Interviewer: The target is a Burkholderiaceae protein with a surface-adhesin protein E-like domain: MKRSALAGAMLAFMINGACAANWTTLIEGSTTAVYVDTSSVVHDKNLTRTRVRVVFGDPQPYSAPFPTKSMVSLWSFNCADKTWSMGETTMVGTAPGEVSVSPEYPDDYDNVVPDSMQKLVMDYVCKKS

The starting nanobody is: EVQLVESGGGLVQTGDSLRLSCAASGSSFNPFSMAWFRQAPGKQRELVARVWFVFSPSYADFAKVRFTISRDTAKQTVYLQMSSLRPEDTAVYYCAVRTIYYDYWGQGTQVTVSS

Co-folded model of the target and the binder:
Amino acid sequence: MKRSALAGAMLAFMINGACAANWTTLIEGSTTAVYVDTSSVVHDKNLTRTRVRVVFGDPQPYSAPFPTKSMVSLWSFNCADKTWSMGETTMVGTAPGEVSVSPEYPDDYDNVVPDSMQKLVMDYVCKKS
Amino acid sequence: EVQLVESGGGLVQTGDSLRLSCAASGSSFNPFSMAWFRQAPGKQRELVARVWFVFSPSYADFAKVRFTISRDTAKQTVYLQMSSLRPEDTAVYYCAVRTIYYDYWGQGTQVTVSS
Repeated sequence: MKRSALAGAMLAFMINGACAANWTTLIEGSTTAVYVDTSSVVHDKNLTRTRVRVVFGDPQPYSAPFPTKSMVSLWSFNCADKTWSMGETTMVGTAPGEVSVSPEYPDDYDNVVPDSMQKLVMDYVCKKS
Repeated sequence: EVQLVESGGGLVQTGDSLRLSCAASGSSFNPFSMAWFRQAPGKQRELVARVWFVFSPSYADFAKVRFTISRDTAKQTVYLQMSSLRPEDTAVYYCAVRTIYYDYWGQGTQVTVSS
């Protein structure tokens, strides 16, 4: 239903939109840059959640209806188990209006892979928990 | 609607290799993740491997040395390359795909590894 799409976007932005983001750089390389919004870090029961921005040097052919240049995603970590889940994600292309938003996927926690973006972010946010 | 069709299973001997394929059919879709699960008789279904977006694939401990997940986004296909197969790898292997709206599961393909 066309009306329901507006409600979802409004709720997400209203909850966190009043706080200015504080993007901290974790990596800025030629192929990938990764940032964490440290003002968004929250503990929710046994999980640590944070917004993560990823910018690709080359747009990635991916799940959006356009190649993705950057994304902001809500990642959840179980710091004890060293697992992670990908939450609501906004994907942005290279042309105006190329924006797509995914819902949250809270049930799928996967092992954090060594030498990965997830490992980098987990090490940062779990040390501060 | 999307249907997932696994193929490549069969009866093999210990030490053999198999490559499983999972092809999406039906309407076009844009997956967020693609995964392989397996279920042995009398056991719970367990994750073998998953890939989200372009991020590095995750593997279960039993799989991370011997199995490789890969994808061909142009063909809407995910693969599981299995090597050094052992009798304990005997299971029905399921392909699973997550989109922004739905989770899809294949019907499974049997892999049987004899000693």

Where do they meet?

Designer: On target strands carrying M86, T89 and M91, and loops around Y62 and Y105 to D110. Numbering is sequential along each chain. All structures and binding effects here are model predictions, so experiments might disagree.

Interviewer: The first trial is F53->Y + R98->I. Should it be avoided?

Designer: Binder F53 rests against target Y62, while R98 touches Y105 and pairs with D108. Yes, predicted binding drops sharply, with no reliable pose. Losing the charge pair may matter, but neither mutation is isolated.

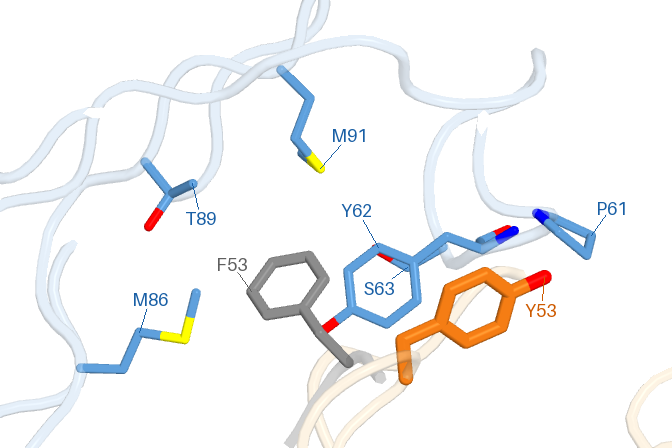
F53->Y near target Y62 and S63, with the old side chain gray, the new one orange and target residues blue. These views use one predicted model apiece and draw its polar contacts as dashes; some don't hold up in repeat predictions, and the text doesn't count them.

Interviewer: How would I100->N change engagement?

Designer: Binder I100 touches target S102. Predicted engagement is essentially unchanged. The asparagine's backbone hydrogen-bonds to target Y105 while binder F32 loses target S63, perhaps an even trade.

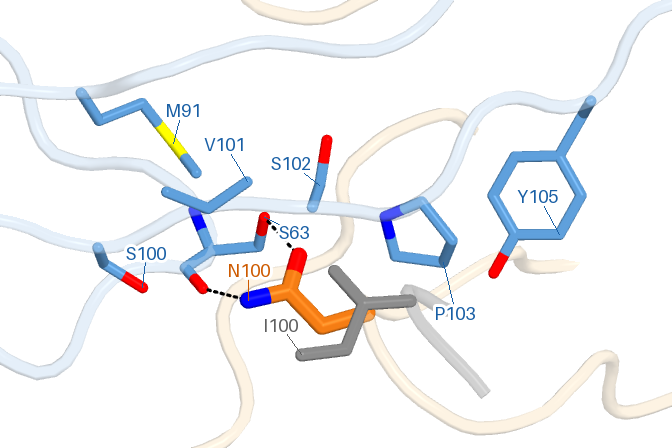
I100->N near target S102 and Y105.

Interviewer: Does N30->A improve, impair or maintain binding?

Designer: Binder N30 lies against target S63. Binding is likely maintained. Alanine touches target A64 instead, and nearby contacts reshuffle, suggesting the amide contributes little.

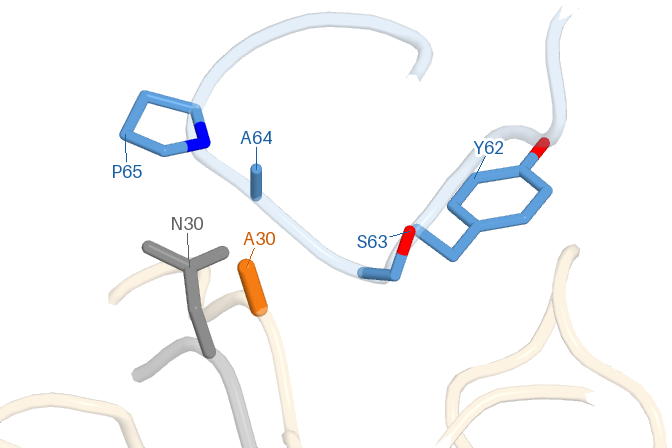
N30->A near target S63 and A64.

Interviewer: Does I100->V improve complementarity?

Designer: This shortens the binder side chain touching target S102. No, predicted binding holds level. Valine still reaches S102, so the extra carbon seems dispensable.

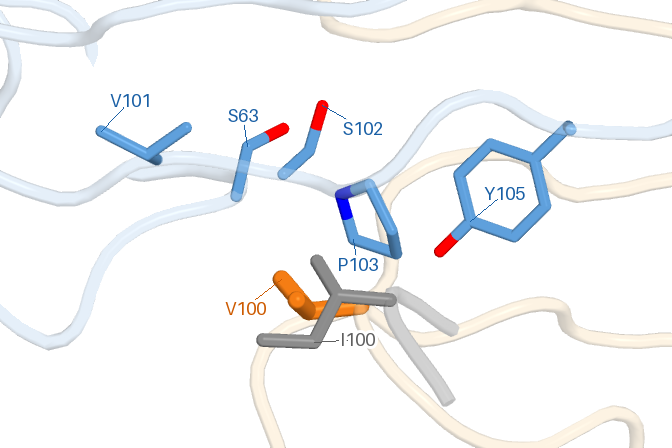
I100->V near target S102.

Interviewer: Does F53->G undermine what the parent sequence does well?

Designer: It removes the binder ring beside target Y62. Yes, predicted binding collapses, and no dependable pose remains. Glycine probably both empties that space and loosens CDR2.

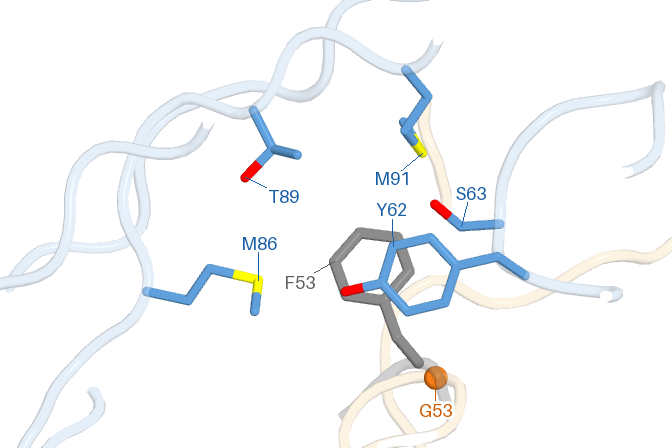
F53->G near target Y62 and M86.

Interviewer: Does binding rise after R50->K?

Designer: Binder R50 touches target D108 and forms a salt bridge with D110. No, it is predicted to fall steeply, without a convincing pose. Lysine keeps the charge, so arginine's reach and forked hydrogen-bonding tip may be what count.

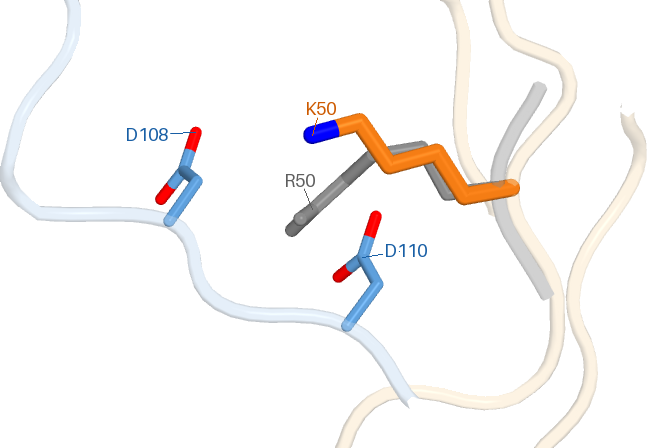
R50->K near target D108 and D110.

Interviewer: Should F53->L + F55->Q be avoided?

Designer: Binder F53 meets target Y62, and F55 nestles among M71, W75, M86, M117 and Q118. Yes, expected binding plunges and the pose becomes uncertain. Polar glutamine plausibly suits that greasy pocket poorly, though leucine may share the blame.

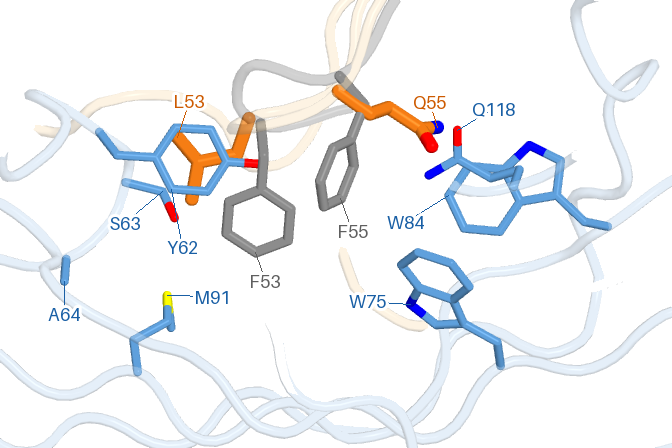
F53->L + F55->Q near target Y62, W75 and Q118.

Interviewer: How would N30->H + I100->S change engagement?

Designer: The old residues touch target S63 and S102, respectively. Predicted engagement strengthens, and this becomes the parent sequence. Histidine spans target S63, A64 and P65 and hydrogen-bonds to A64's backbone, while the serine's backbone bonds to Y105. Wider loop coverage may help, but the credit can't be divided.

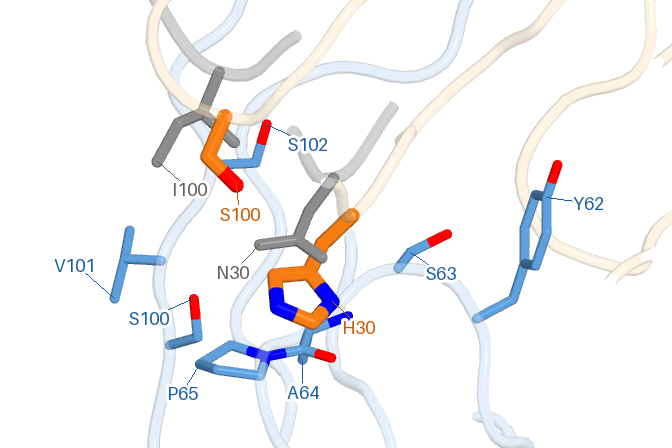
N30->H + I100->S near target A64, P65 and S102.

Interviewer: What is your estimate for Y59->N?

Designer: Binder Y59 hydrogen-bonds through its backbone to target N111. Binding is likely impaired severely, with no trustworthy pose. Asparagine has the same backbone, so that contact doesn't explain it.

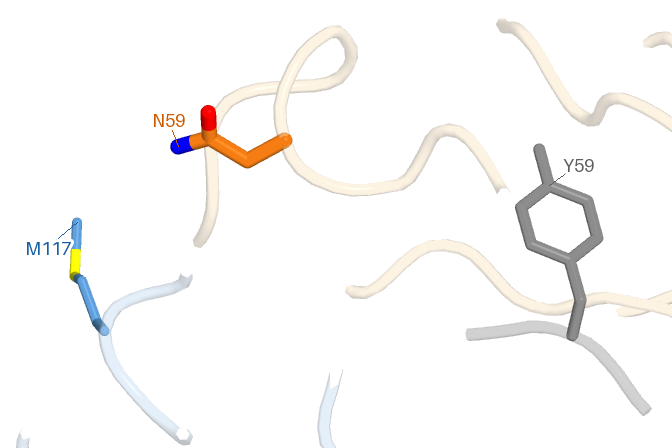
Y59->N with target M117.

Interviewer: Does F32->L improve complementarity?

Designer: Binder F32 now lies against target M86, T89, M91 and S102. Yes, predicted binding improves, and the mutation is kept. Leucine retains only S102, so the contacts don't explain the gain. A smaller side chain may simply fit more easily.

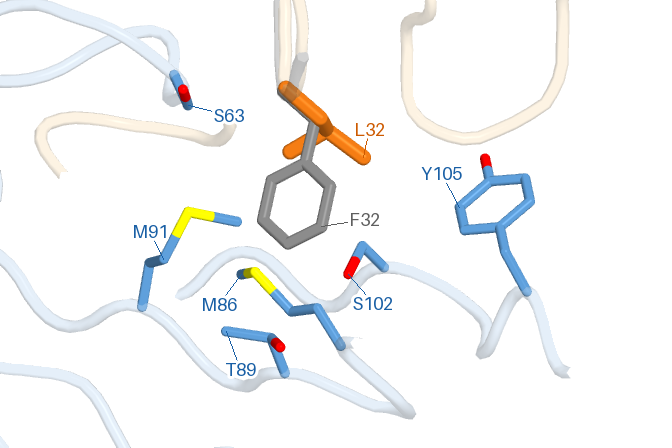
F32->L near target M86, T89, M91 and S102.

Interviewer: Does H30->F undermine the parent sequence?

Designer: Binder H30 covers target S63 to P65 and bonds to A64's backbone. No, it builds on it in the predictions and is carried forward. Phenylalanine covers the same stretch without that bond, while binder L32 gains target T89 and binder T99 bonds to target E104. The benefit may come from these neighboring adjustments.

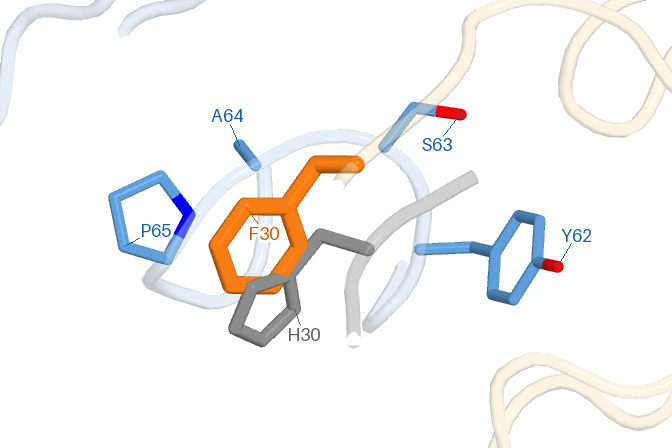
H30->F near target S63, A64 and P65.

Interviewer: Does binding rise after Y59->G?

Designer: Binder Y59 has no consistent target contact at this stage. No, computed binding falls heavily, leaving no credible pose. Since asparagine also fares badly, the ring may brace the nanobody itself.

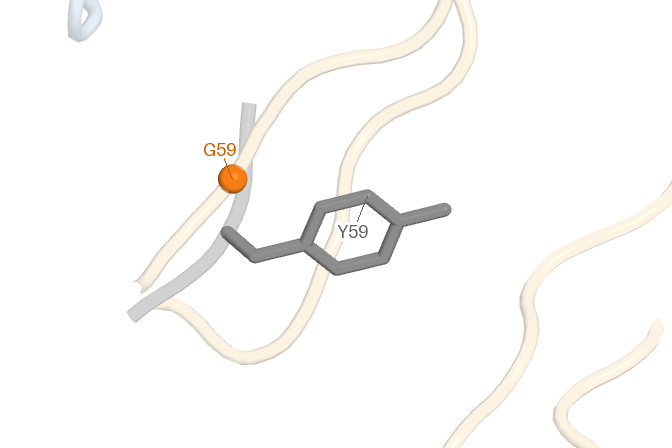
Y59->G, with no target residue close enough to draw.

Interviewer: Should R50->Y + Y101->L be avoided?

Designer: Binder R50 pairs with target D108 and D110, and Y101 touches P103 and E104. Yes, predicted binding drops sharply, with no settled pose. Tyrosine cannot replace those salt bridges, a plausible cause, though leucine's effect isn't separated.

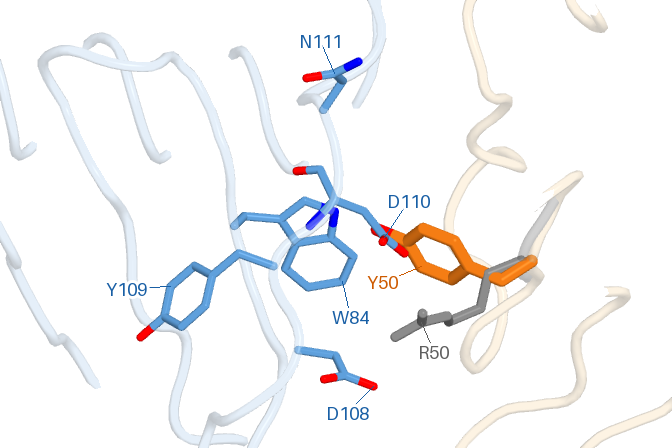
R50->Y near target D108 and D110.

Interviewer: How would Y102->G + D103->Y change engagement?

Designer: Binder Y102 only grazes target E104, and D103 has no lasting contact. Predicted engagement strengthens, giving a new parent sequence with a shifted pose. Glycine's backbone bonds to target Y105, and the new tyrosine lies against Y105 and hydrogen-bonds to D107. Binder R50 swaps its D108 salt bridge for D107. Added flexibility and less negative charge near an acidic loop could both contribute.

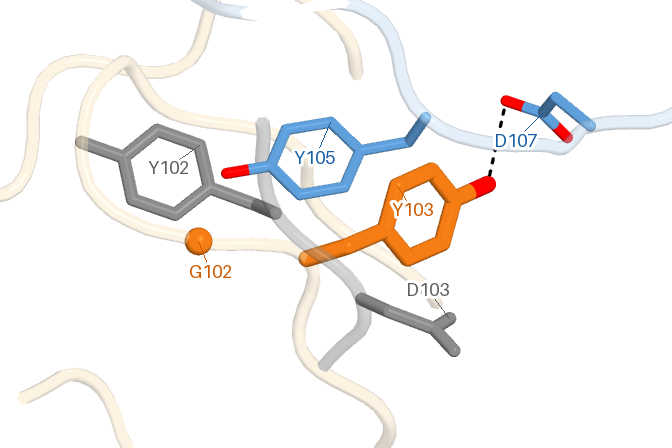
Y102->G + D103->Y near target Y105 and D107.

Interviewer: What is your estimate for F30->H + Y101->R?

Designer: Binder F30 spans target Y62 to P65, and Y101 just brushes Y105. Binding is likely maintained, so the parent sequence stays. Histidine gives up Y62 but regains the A64 bond, and arginine only skims Y105. Other binder residues pick up Y62, perhaps compensating.

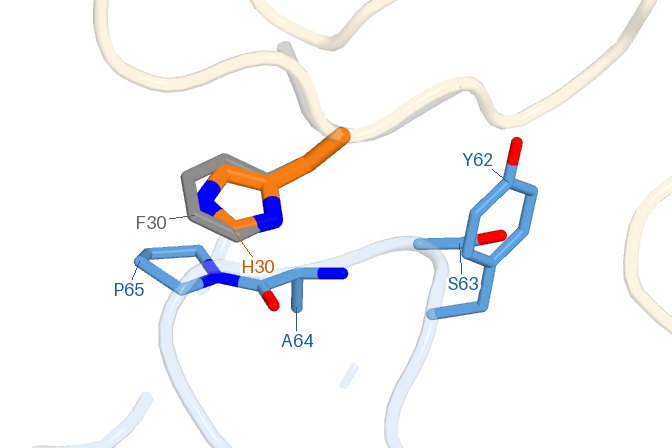
F30->H near target Y62, A64 and P65.

Interviewer: Does Y101->R alone improve complementarity?

Designer: The binder's tyrosine scarcely reaches target Y105. No, predicted binding is about the same. Arginine is equally peripheral, which suggests that either ring also serves at binder position 30 in this pose.

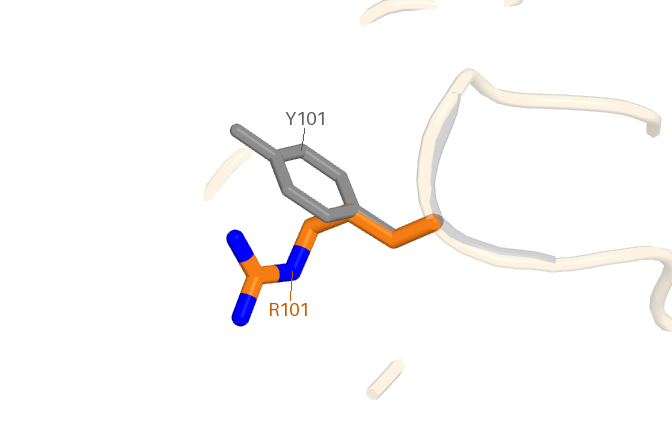
Y101->R, with no target residue close enough to draw.

Interviewer: Does L32->Y + S100->A undermine the parent sequence?

Designer: Binder L32 now sits on target M86, T89 and M91, while binder S100 touches target S102 and hydrogen-bonds to the target's own S100. Yes, predicted binding weakens. The pose shifts, tyrosine bonds to target S102 and E104, and alanine loses the serine's bond. Binder F30 leaves target Y62, A64 and P65 for M86, M91 and S102. Tyrosine's bulk may force this move, but it isn't tried alone.

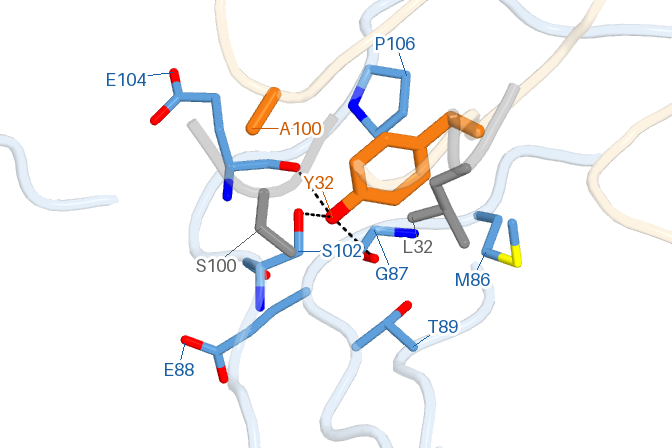
L32->Y + S100->A near target M86, S102 and E104.

Interviewer: Does binding rise after R50->Y + Y103->T?

Designer: Binder R50 bridges target D107 and D110, and Y103 contacts Y105 and D107. No, predicted binding falls drastically, and no reliable pose emerges. Both mutations remove partners of the acidic loop, so either could be responsible.

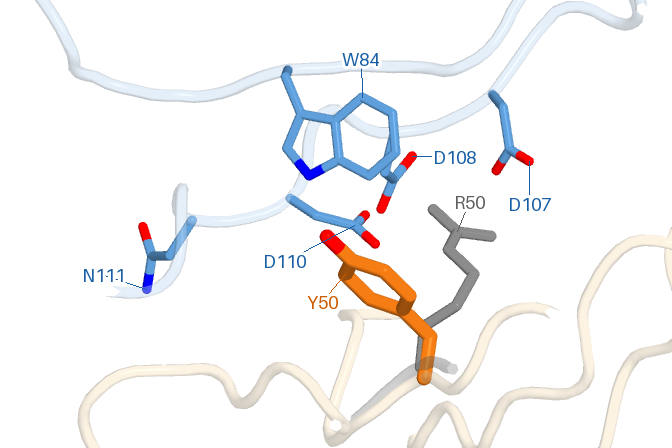
R50->Y near target D107, D108 and D110.

Interviewer: Which design comes out best?

Designer: The one carrying N30->F + F32->L + I100->S + Y102->G + D103->Y. It is predicted to bind far better than the start, with a confidently modelled interface: EVQLVESGGGLVQTGDSLRLSCAASGSSFFPLSMAWFRQAPGKQRELVARVWFVFSPSYADFAKVRFTISRDTAKQTVYLQMSSLRPEDTAVYYCAVRTSYGYYWGQGTQVTVSS

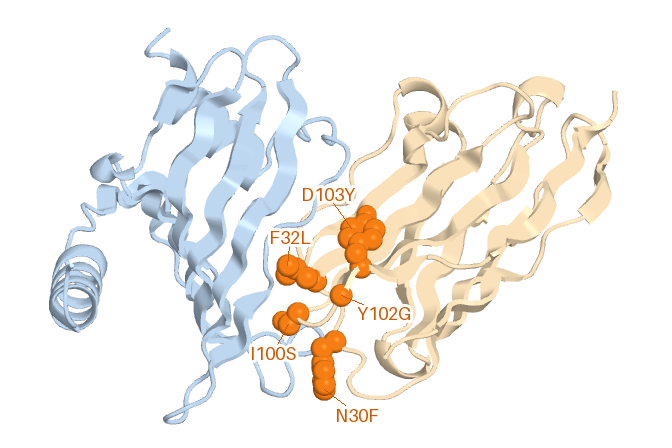
The final complex, with the target pale blue, the binder pale orange and side chains that differ from the start as orange spheres.

Interviewer: What does this target want from a binder?

Designer: The predictions favor arginine at binder position 50, facing target D107 and D110, and an aromatic CDR2: W52 on target W84 and M86, F53 near F56 and M71, and F55 against W75 and M117. They favor a ring at binder position 30 over target S63 to P65, and leucine at 32 on M86, T89 and M91. In CDR3, they favor R98 bonding to the target's backbone and G102 with Y103 beside target Y105 and D107, while positions 100 and 101 tolerate some variety.

They argue against replacing binder R50, even with lysine, or shrinking F53 or Y59. Losing R98, putting a polar residue at 55 and placing tyrosine at 32 also look unfavorable, though that evidence comes only from paired mutations.